Nanobody design against a bacterial SDR family NAD(P)-dependent oxidoreductase

Target sequence: MTSKKDLDGALAWIDLTGKVAHVTGGAKGIGKGIATALAMAGARVMVSDINLEGAQAVAAEIGGAAMALDVTDRAAVDEAMTQTAEELGSLDILVNNAGVYIGYGGPVEQITDDMWKTL

Starting nanobody, numbered sequentially like the target: QVQLVESGGGSVQAGGSLRLSCAASGSTLDNSNVGWFRQAPGKEREGVAALRTGTGFLYYADSVKGRFTVSLDNAKNTVYLQMNSLKPEDTALYYCAASSTPRGALRRPENYDYWGQGTQVTVSA

Structure prediction before any mutation:
Amino acid sequence: MTSKKDLDGALAWIDLTGKVAHVTGGAKGIGKGIATALAMAGARVMVSDINLEGAQAVAAEIGGAAMALDVTDRAAVDEAMTQTAEELGSLDILVNNAGVYIGYGGPVEQITDDMWKTL
Amino acid sequence: QVQLVESGGGSVQAGGSLRLSCAASGSTLDNSNVGWFRQAPGKEREGVAALRTGTGFLYYADSVKGRFTVSLDNAKNTVYLQMNSLKPEDTALYYCAASSTPRGALRRPENYDYWGQGTQVTVSA
């Protein structure tokens, strides 16, 4: 999980203290790695996955929170984003396996009116 | 009309355990906020542990994390609070609560529509 590259100080330039992230598909693999890195950078992290037990295990490891989520269910995704903001105070970063958004009105060209509903 | 009936309260010494039960009738809890609040004399009612049944999201107050576990038995329509490593500070009247629809933060009592009568938990030093 932690590599020598992760310890080179690249993460030291990213301070996410006070930010809230939601990572979909975070129970294992790349999603788990991203959730771990965001928590190490100081973010409060909601980990979601269709595998709730797996998401809960990752959340326990990183001091975050967890929920079940099937990303193919658009209404469930919308509710999960709303619940993340209600429970953790905001939603600043959304990571689904397709991309990362940091901050509202952020720099990725795909930040559109769909951001809060889908991604 | 949803009714919530708590049981399992009582007195224990510090370090002990209790399990609270909350039997629900009149509706299922399968799409709801459900959980436990407590109120000590002279204090505001505070969220202790709760879950959003549709997503499995769990809330625990910082003061009880690692010691308390909330769970739902859908077949019995019953919410449990397992309380381990009890402290005198946990002494309070414990209420079960449920919402008609899931919304809002679980820690906030205004997001719950139905309340039990409360069961006393007393933890002696």
């Amino acid at each position: 999980m932690t590599s020598k590259k992760d310890l080179d100080g690249a993460l030291a330039w990213i301070d996410l203290t006070g930010k809230v992230a939601h990572v979909t598909g975070g129970a294992k693999g790349i999603g788990k790695g991203i959730a771990t890195a965001l928590a190490m950078a100081g973010a409060r992290v909601m980990v979601s996955d269709i595998n709730l037990e797996g998401a809960q295990a990752v959340a326990a490891e990183i001091g975050g929170a967890a929920m079940a989520l099937d990303v193919t269910d658009r209404a469930a995704v919308d509710e999960a984003m709303t619940q993340t903001a209600e429970e953790l105070g905001s939603l600043d970063i959304l990571v689904n396996n397709a991309g990362v958004y940091i901050g509202y009105g952020g720099p990725v060209e795909q930040i559109t009116d769909d951001m809060w509903k889908t991604l | 009309q949803v009714q919530l009936v708590e049981s399992g309260g009582g007195s224990v010494q510090a370090g002990g355990s209790l399990r609270l039960s909350c039997a629900a009738s009149g509706s299922t809890l399968d799409n709801s906020n459900v959980g436990w609040f407590r109120q000590a004399p002279g204090k505001e009612r505070e969220g202790v542990a709760a879950l959003r049944t549709g997503t499995g999201f769990l809330y625990y107050a910082d003061s009880v994390k690692g010691r308390f576990t909330v769970s739902l038995d859908n077949a019995k329509n019953t919410v449990y609070l397992q309380m381990n490593s009890l402290k005198p500070e946990d002494t309070a009247l414990y209420y079960c609560a449920a919402s008609s629809t899931p919304r809002g933060a679980l820690r906030r009592p205004e997001n719950y529509d139905y309340w039990g009568q409360g069961t006393q938990v007393t933890v002696s030093a």

All structures here are modeled, and every effect on binding is a prediction drawn from them rather than a measurement.

Variant 1 is G104P. In the starting design, the first baseline, G104 of CDR3 makes a backbone hydrogen bond to the target's helical residue E86. With this mutation, the nanobody is predicted to bind much less strongly. No reliable binding pose emerges. Proline lacks an amide hydrogen and restricts the backbone, and either property could disrupt the bond.

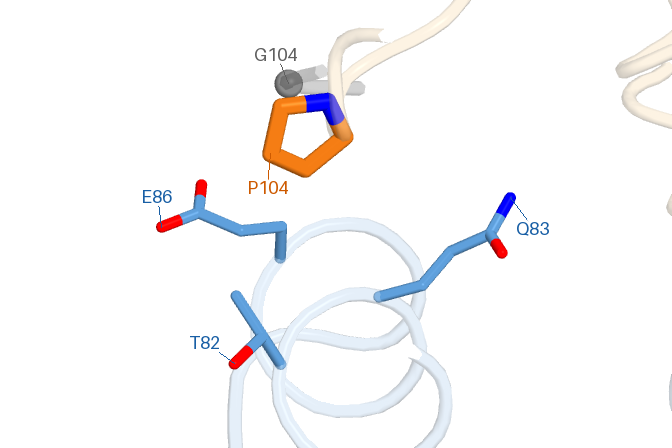
G104P beside target T82, Q83 and E86, with the old residue in gray, the new one in orange and target residues in blue. Each close-up shows one of several predicted models, with close polar atoms joined by dashes; only those that persist from model to model count as bonds in the text.

Variant 2 is F57Y+P102R. F57 in CDR2 rests against target M46, A65, Q83 and E87, while P102 in CDR3 only grazes target E79. If both mutations are applied, predicted binding goes up, and this becomes the baseline. Y57 stays against M46, A65 and E87, and R102 lightly contacts E79 and Q83. Binder R52 gains packing and a salt bridge with target E87, while binder T55 loses its hydrogen bond to target Q83. Added positive charge plausibly suits this acidic helix, but neither mutation can be credited alone.

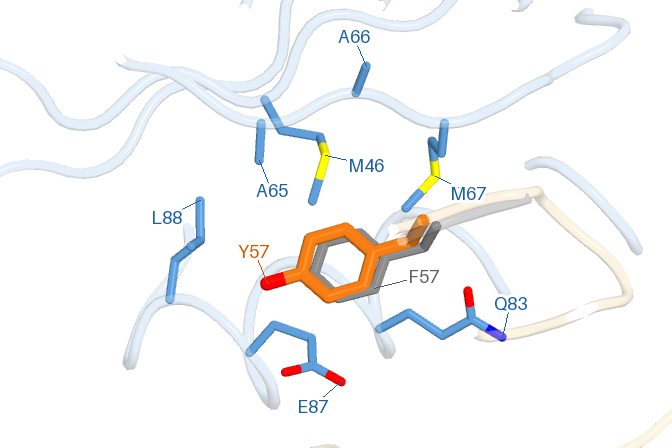
F57Y with target M46, A65, Q83 and E87 among the surrounding residues.

Variant 3 is Y57K. The baseline's ring bridges target strand residues M46 and A65 and helical E87. With lysine here, expected affinity decreases sharply. The complex cannot be modeled with confidence. Lysine could pair with E87, but probably makes a poor substitute for a flat ring over methionine and alanine.

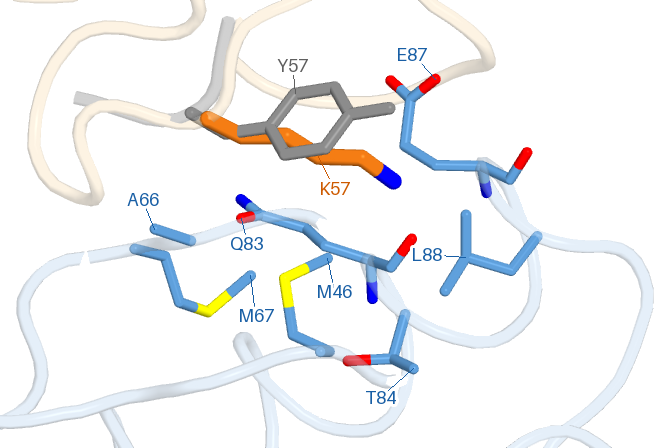
Y57K laid onto the baseline pose, near target M46, Q83 and E87.

Variant 4 is Y57F+A105H. Y57 covers target M46, A65 and E87, and A105 in CDR3 sits against that same E87. Edited this way, the nanobody is predicted to bind far more weakly. Its placement on the target becomes uncertain. Phenylalanine was accommodated in the starting design, so crowding by histidine is a reasonable suspicion, though loss of the tyrosine hydroxyl may also matter.

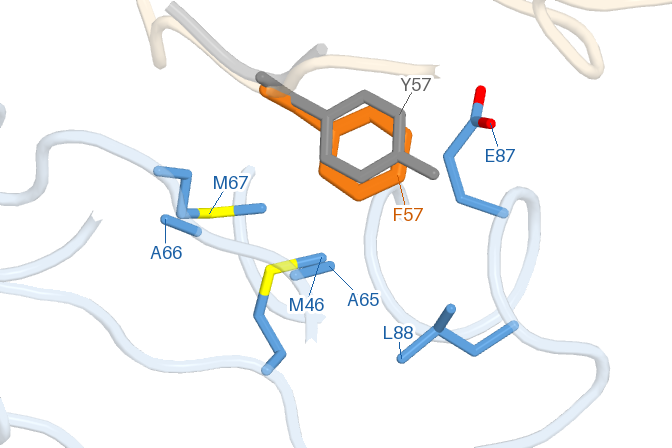
The Y57F mutation near target M46, A65 and E87.

Variant 5 is G56I. G56 in CDR2 makes only glancing contact with target L52, Q56 and A66. If isoleucine is introduced, predicted binding goes down steeply. No dependable pose is found. A branched side chain may not fit, or the loop may need backbone angles that favor glycine.

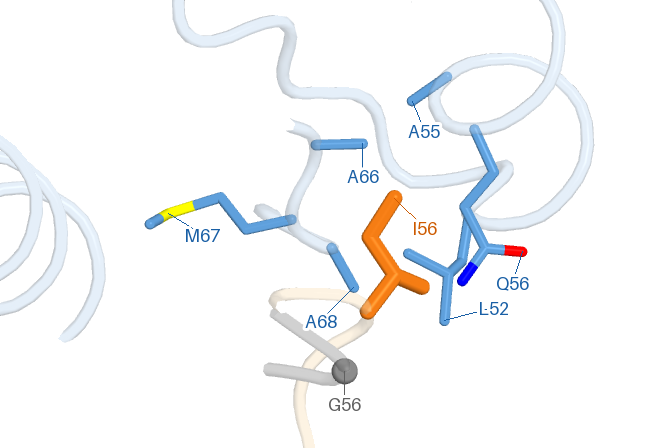
G56I laid onto the baseline pose, near target L52, Q56 and A66.

Variant 6 is G56E, replacing the same glycine at the edge of target L52, Q56 and A66. In this case, affinity will probably decrease greatly. Again the model settles on no convincing arrangement. Since hydrophobic and charged replacements fare alike, glycine's small size or flexibility is the likelier requirement.

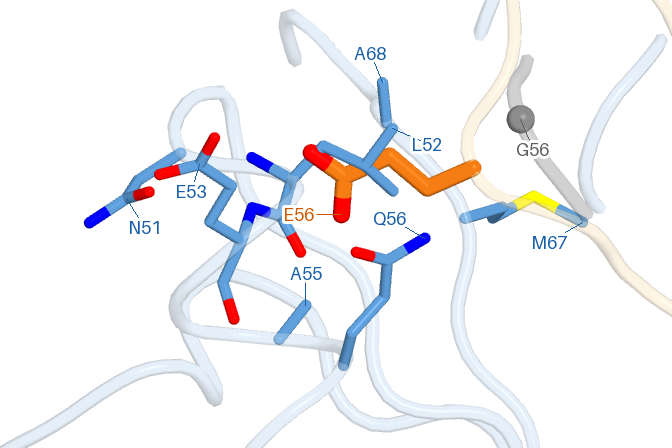
G56E laid onto the baseline pose, near target L52, E53 and Q56.

Variant 7 is T55V. T55 in CDR2 forms a backbone-to-backbone hydrogen bond with target strand residue A68. With valine in its place, the nanobody is expected to bind much less strongly. The docking geometry is no longer well defined. Valine keeps threonine's shape but lacks its hydroxyl, suggesting that a polar group matters here, perhaps for solvation or loop shape.

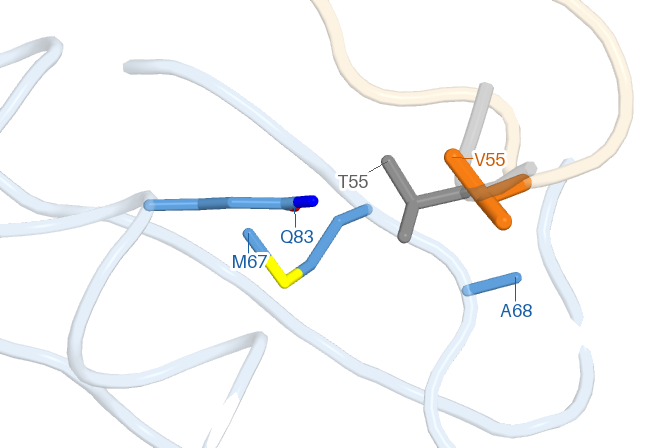
T55V beside target M67, A68 and Q83.

Variant 8 is R103I. R103 in CDR3 just brushes target E86. If this mutation is applied, computed binding goes down a long way. I103 brushes E86 too, so the contacts do not explain the drop. Losing positive charge near an acidic surface is one possibility.

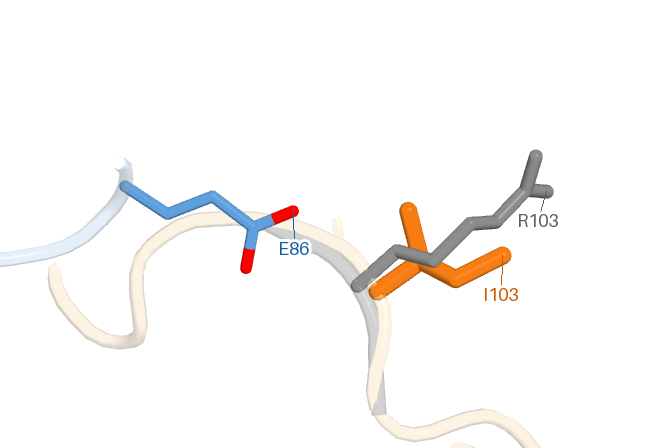
R103I beside target E86.

Variant 9 is T55N, at the threonine whose backbone pairs with target A68. With asparagine here, predicted affinity increases, and the mutation joins the baseline. N55 keeps the backbone bond, lies against target M67 and hydrogen bonds to target Q83. Binder Y57 also gains a hydrogen bond to target E87. A short polar side chain appears well suited to linking the strand with the helix, consistent with the result for valine.

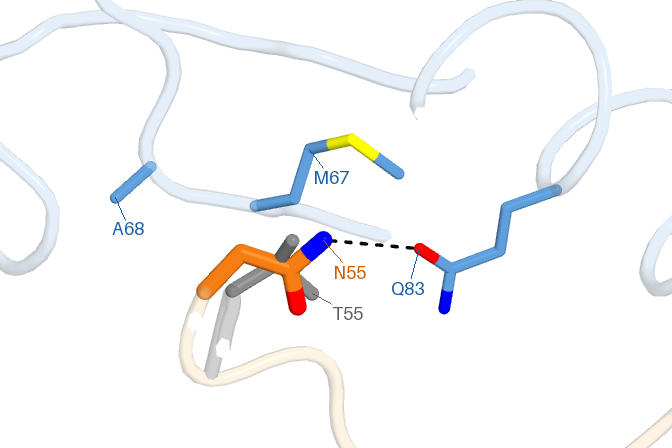
T55N beside target M67, A68 and Q83.

Variant 10 is N55Q+Y57W. N55 engages target M67, A68 and Q83, while Y57 contacts target M46, A65, Q83 and E87 and hydrogen bonds to the last. With both mutations, the nanobody is predicted to bind far less strongly. The model gives no trustworthy pose. Both side chains grow and may crowd the site, but this variant cannot separate their effects.

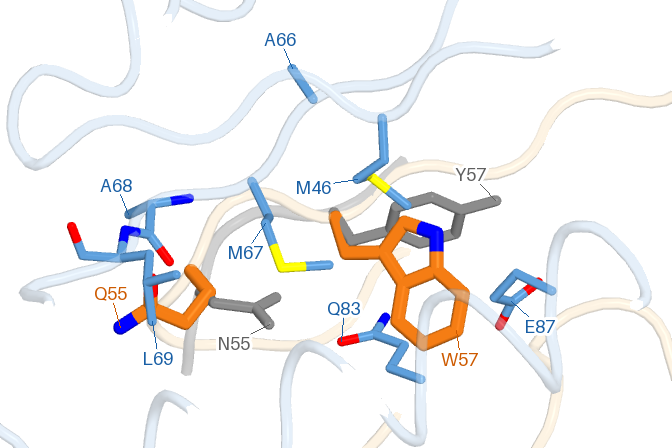
N55Q+Y57W laid onto the baseline pose, near target M46, M67, A68, Q83 and E87.

Variant 11 is Y57W alone, replacing the ring that covers target M46, A65 and Q83 and bonds to E87. If it is applied, expected binding falls heavily. The binding mode is again unresolved. Aromatic character is apparently not enough, as the larger indole may fit poorly and lacks tyrosine's hydroxyl. This mutation could account for the previous result, leaving the effect of N55Q unknown.

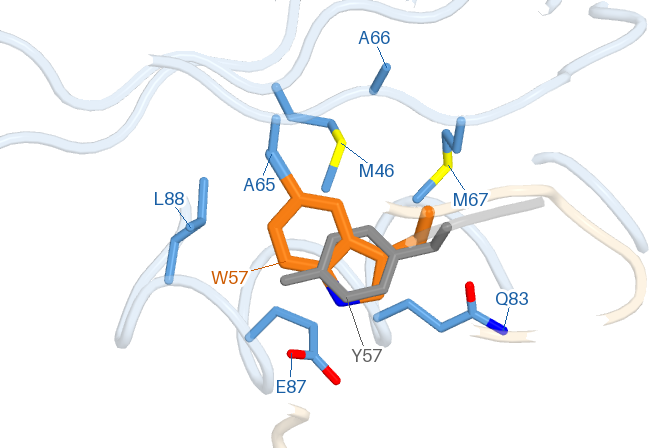
Y57W near target M46, A65, Q83 and E87.

Variant 12 is R52M. In the current baseline, R52 of CDR2 leans on target Q83 and hydrogen bonds to it. With methionine here, affinity will probably decrease. M52 contacts target Q83 and E87 but makes no hydrogen bond. A purely nonpolar chain may be a poor match for these polar neighbors.

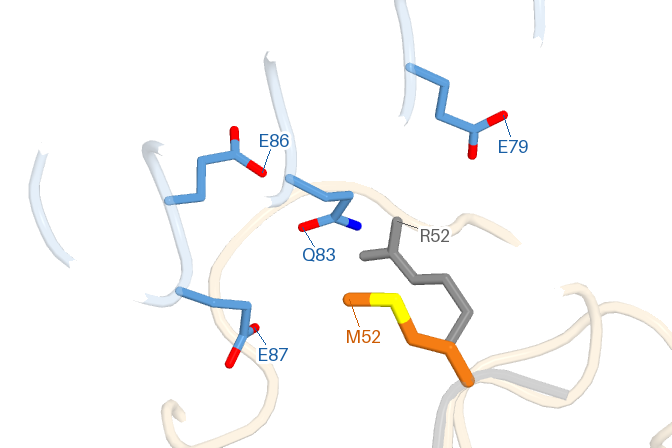
R52M near target E79, Q83, E86 and E87.

Variant 13 is R52Y, replacing the same arginine and its hydrogen bond to target Q83. Edited this way, the nanobody is predicted to bind more strongly, making this the baseline. Y52 has only faint contact with Q83, but binder R102 gains packing against target E79 and Q83 and a salt bridge to target E86. The benefit therefore seems indirect, with tyrosine perhaps helping to position R102 in a way methionine does not. The hydrogen bond from position 52 is evidently dispensable in the model.

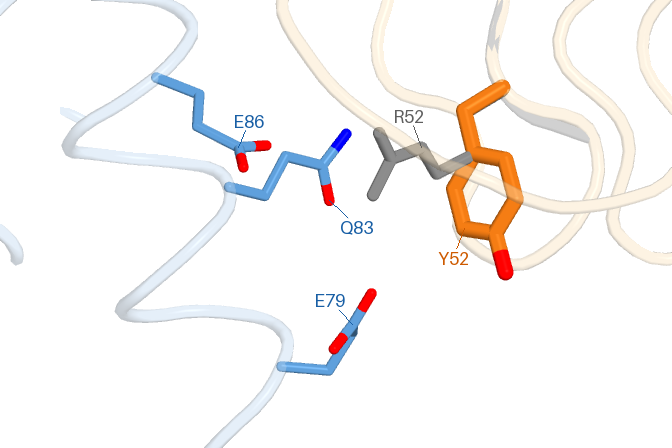
R52Y near target E79, Q83 and E86.

Variant 14 is L106K. L106 in CDR3 rests on target E87 and hydrogen bonds to it through the backbone. If lysine is substituted, predicted binding goes down. The backbone bond survives but the packing is lost, and binder R102 gives up its packing on target Q83 and its salt bridge to target E86. Leucine probably helps seat the loop, and nearby opposite charges do not compensate.

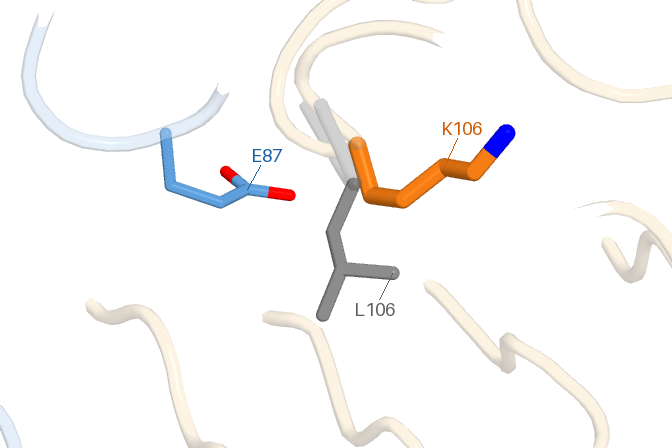
L106K beside target E87.

Variant 15 is R102N. R102 lies along target E79 and Q83 and forms salt bridges with E79 and E86. With this mutation, expected affinity decreases drastically. No credible pose remains. Asparagine is neutral and likely too short to span the two glutamates.

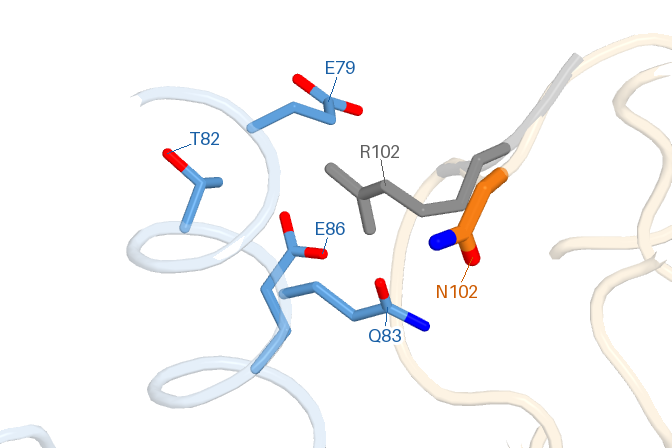
R102N laid onto the baseline pose, near target E79, T82, Q83 and E86.

The best design overall is variant 13, carrying R52Y+T55N+F57Y+P102R. It is predicted to bind far better than the starting nanobody, and its interface is modeled with confidence.

Final sequence: QVQLVESGGGSVQAGGSLRLSCAASGSTLDNSNVGWFRQAPGKEREGVAALYTGNGYLYYADSVKGRFTVSLDNAKNTVYLQMNSLKPEDTALYYCAASSTRRGALRRPENYDYWGQGTQVTVSA

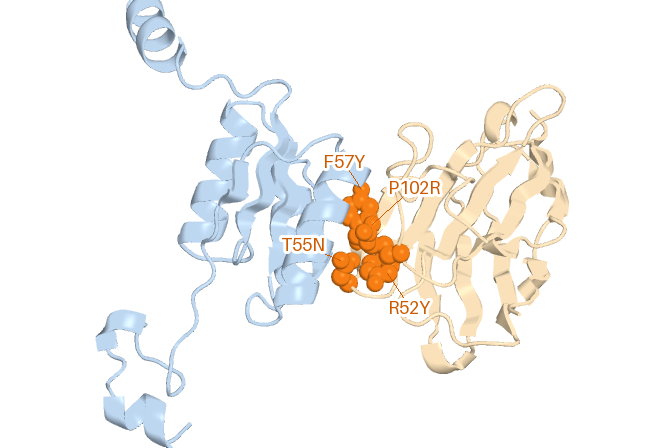
The final complex, with the target in pale blue, the binder in pale orange and side chains that differ from the start as orange spheres.

The predictions favor a binder that covers both the target's strand surface and the acidic helix beside it. On the strand side, CDR2 does best with a short polar asparagine at 55, which contacts target M67 and hydrogen bonds to the A68 backbone and Q83. Glycine is preferred at 56, and tyrosine at 57 covers target M46, A65 and E87. Tyrosine at 52 seems to help indirectly.

On the helix, the predictions favor a long, positively charged arginine at binder position 102, reaching target E79 and E86. Binder G104 and L106 supply backbone hydrogen bonds to E86 and E87, while A105 and L106 sit against E87. R103 is worth keeping despite its slight contact. The models argue against methionine at 52, valine at 55, bulky side chains at 56, lysine or tryptophan at 57, loss of arginine at 102 or 103, and proline at 104, with histidine at 105 also suspect. Positive charge is favored only in particular places, since lysine at either 57 or 106 weakens predicted binding despite the neighboring E87.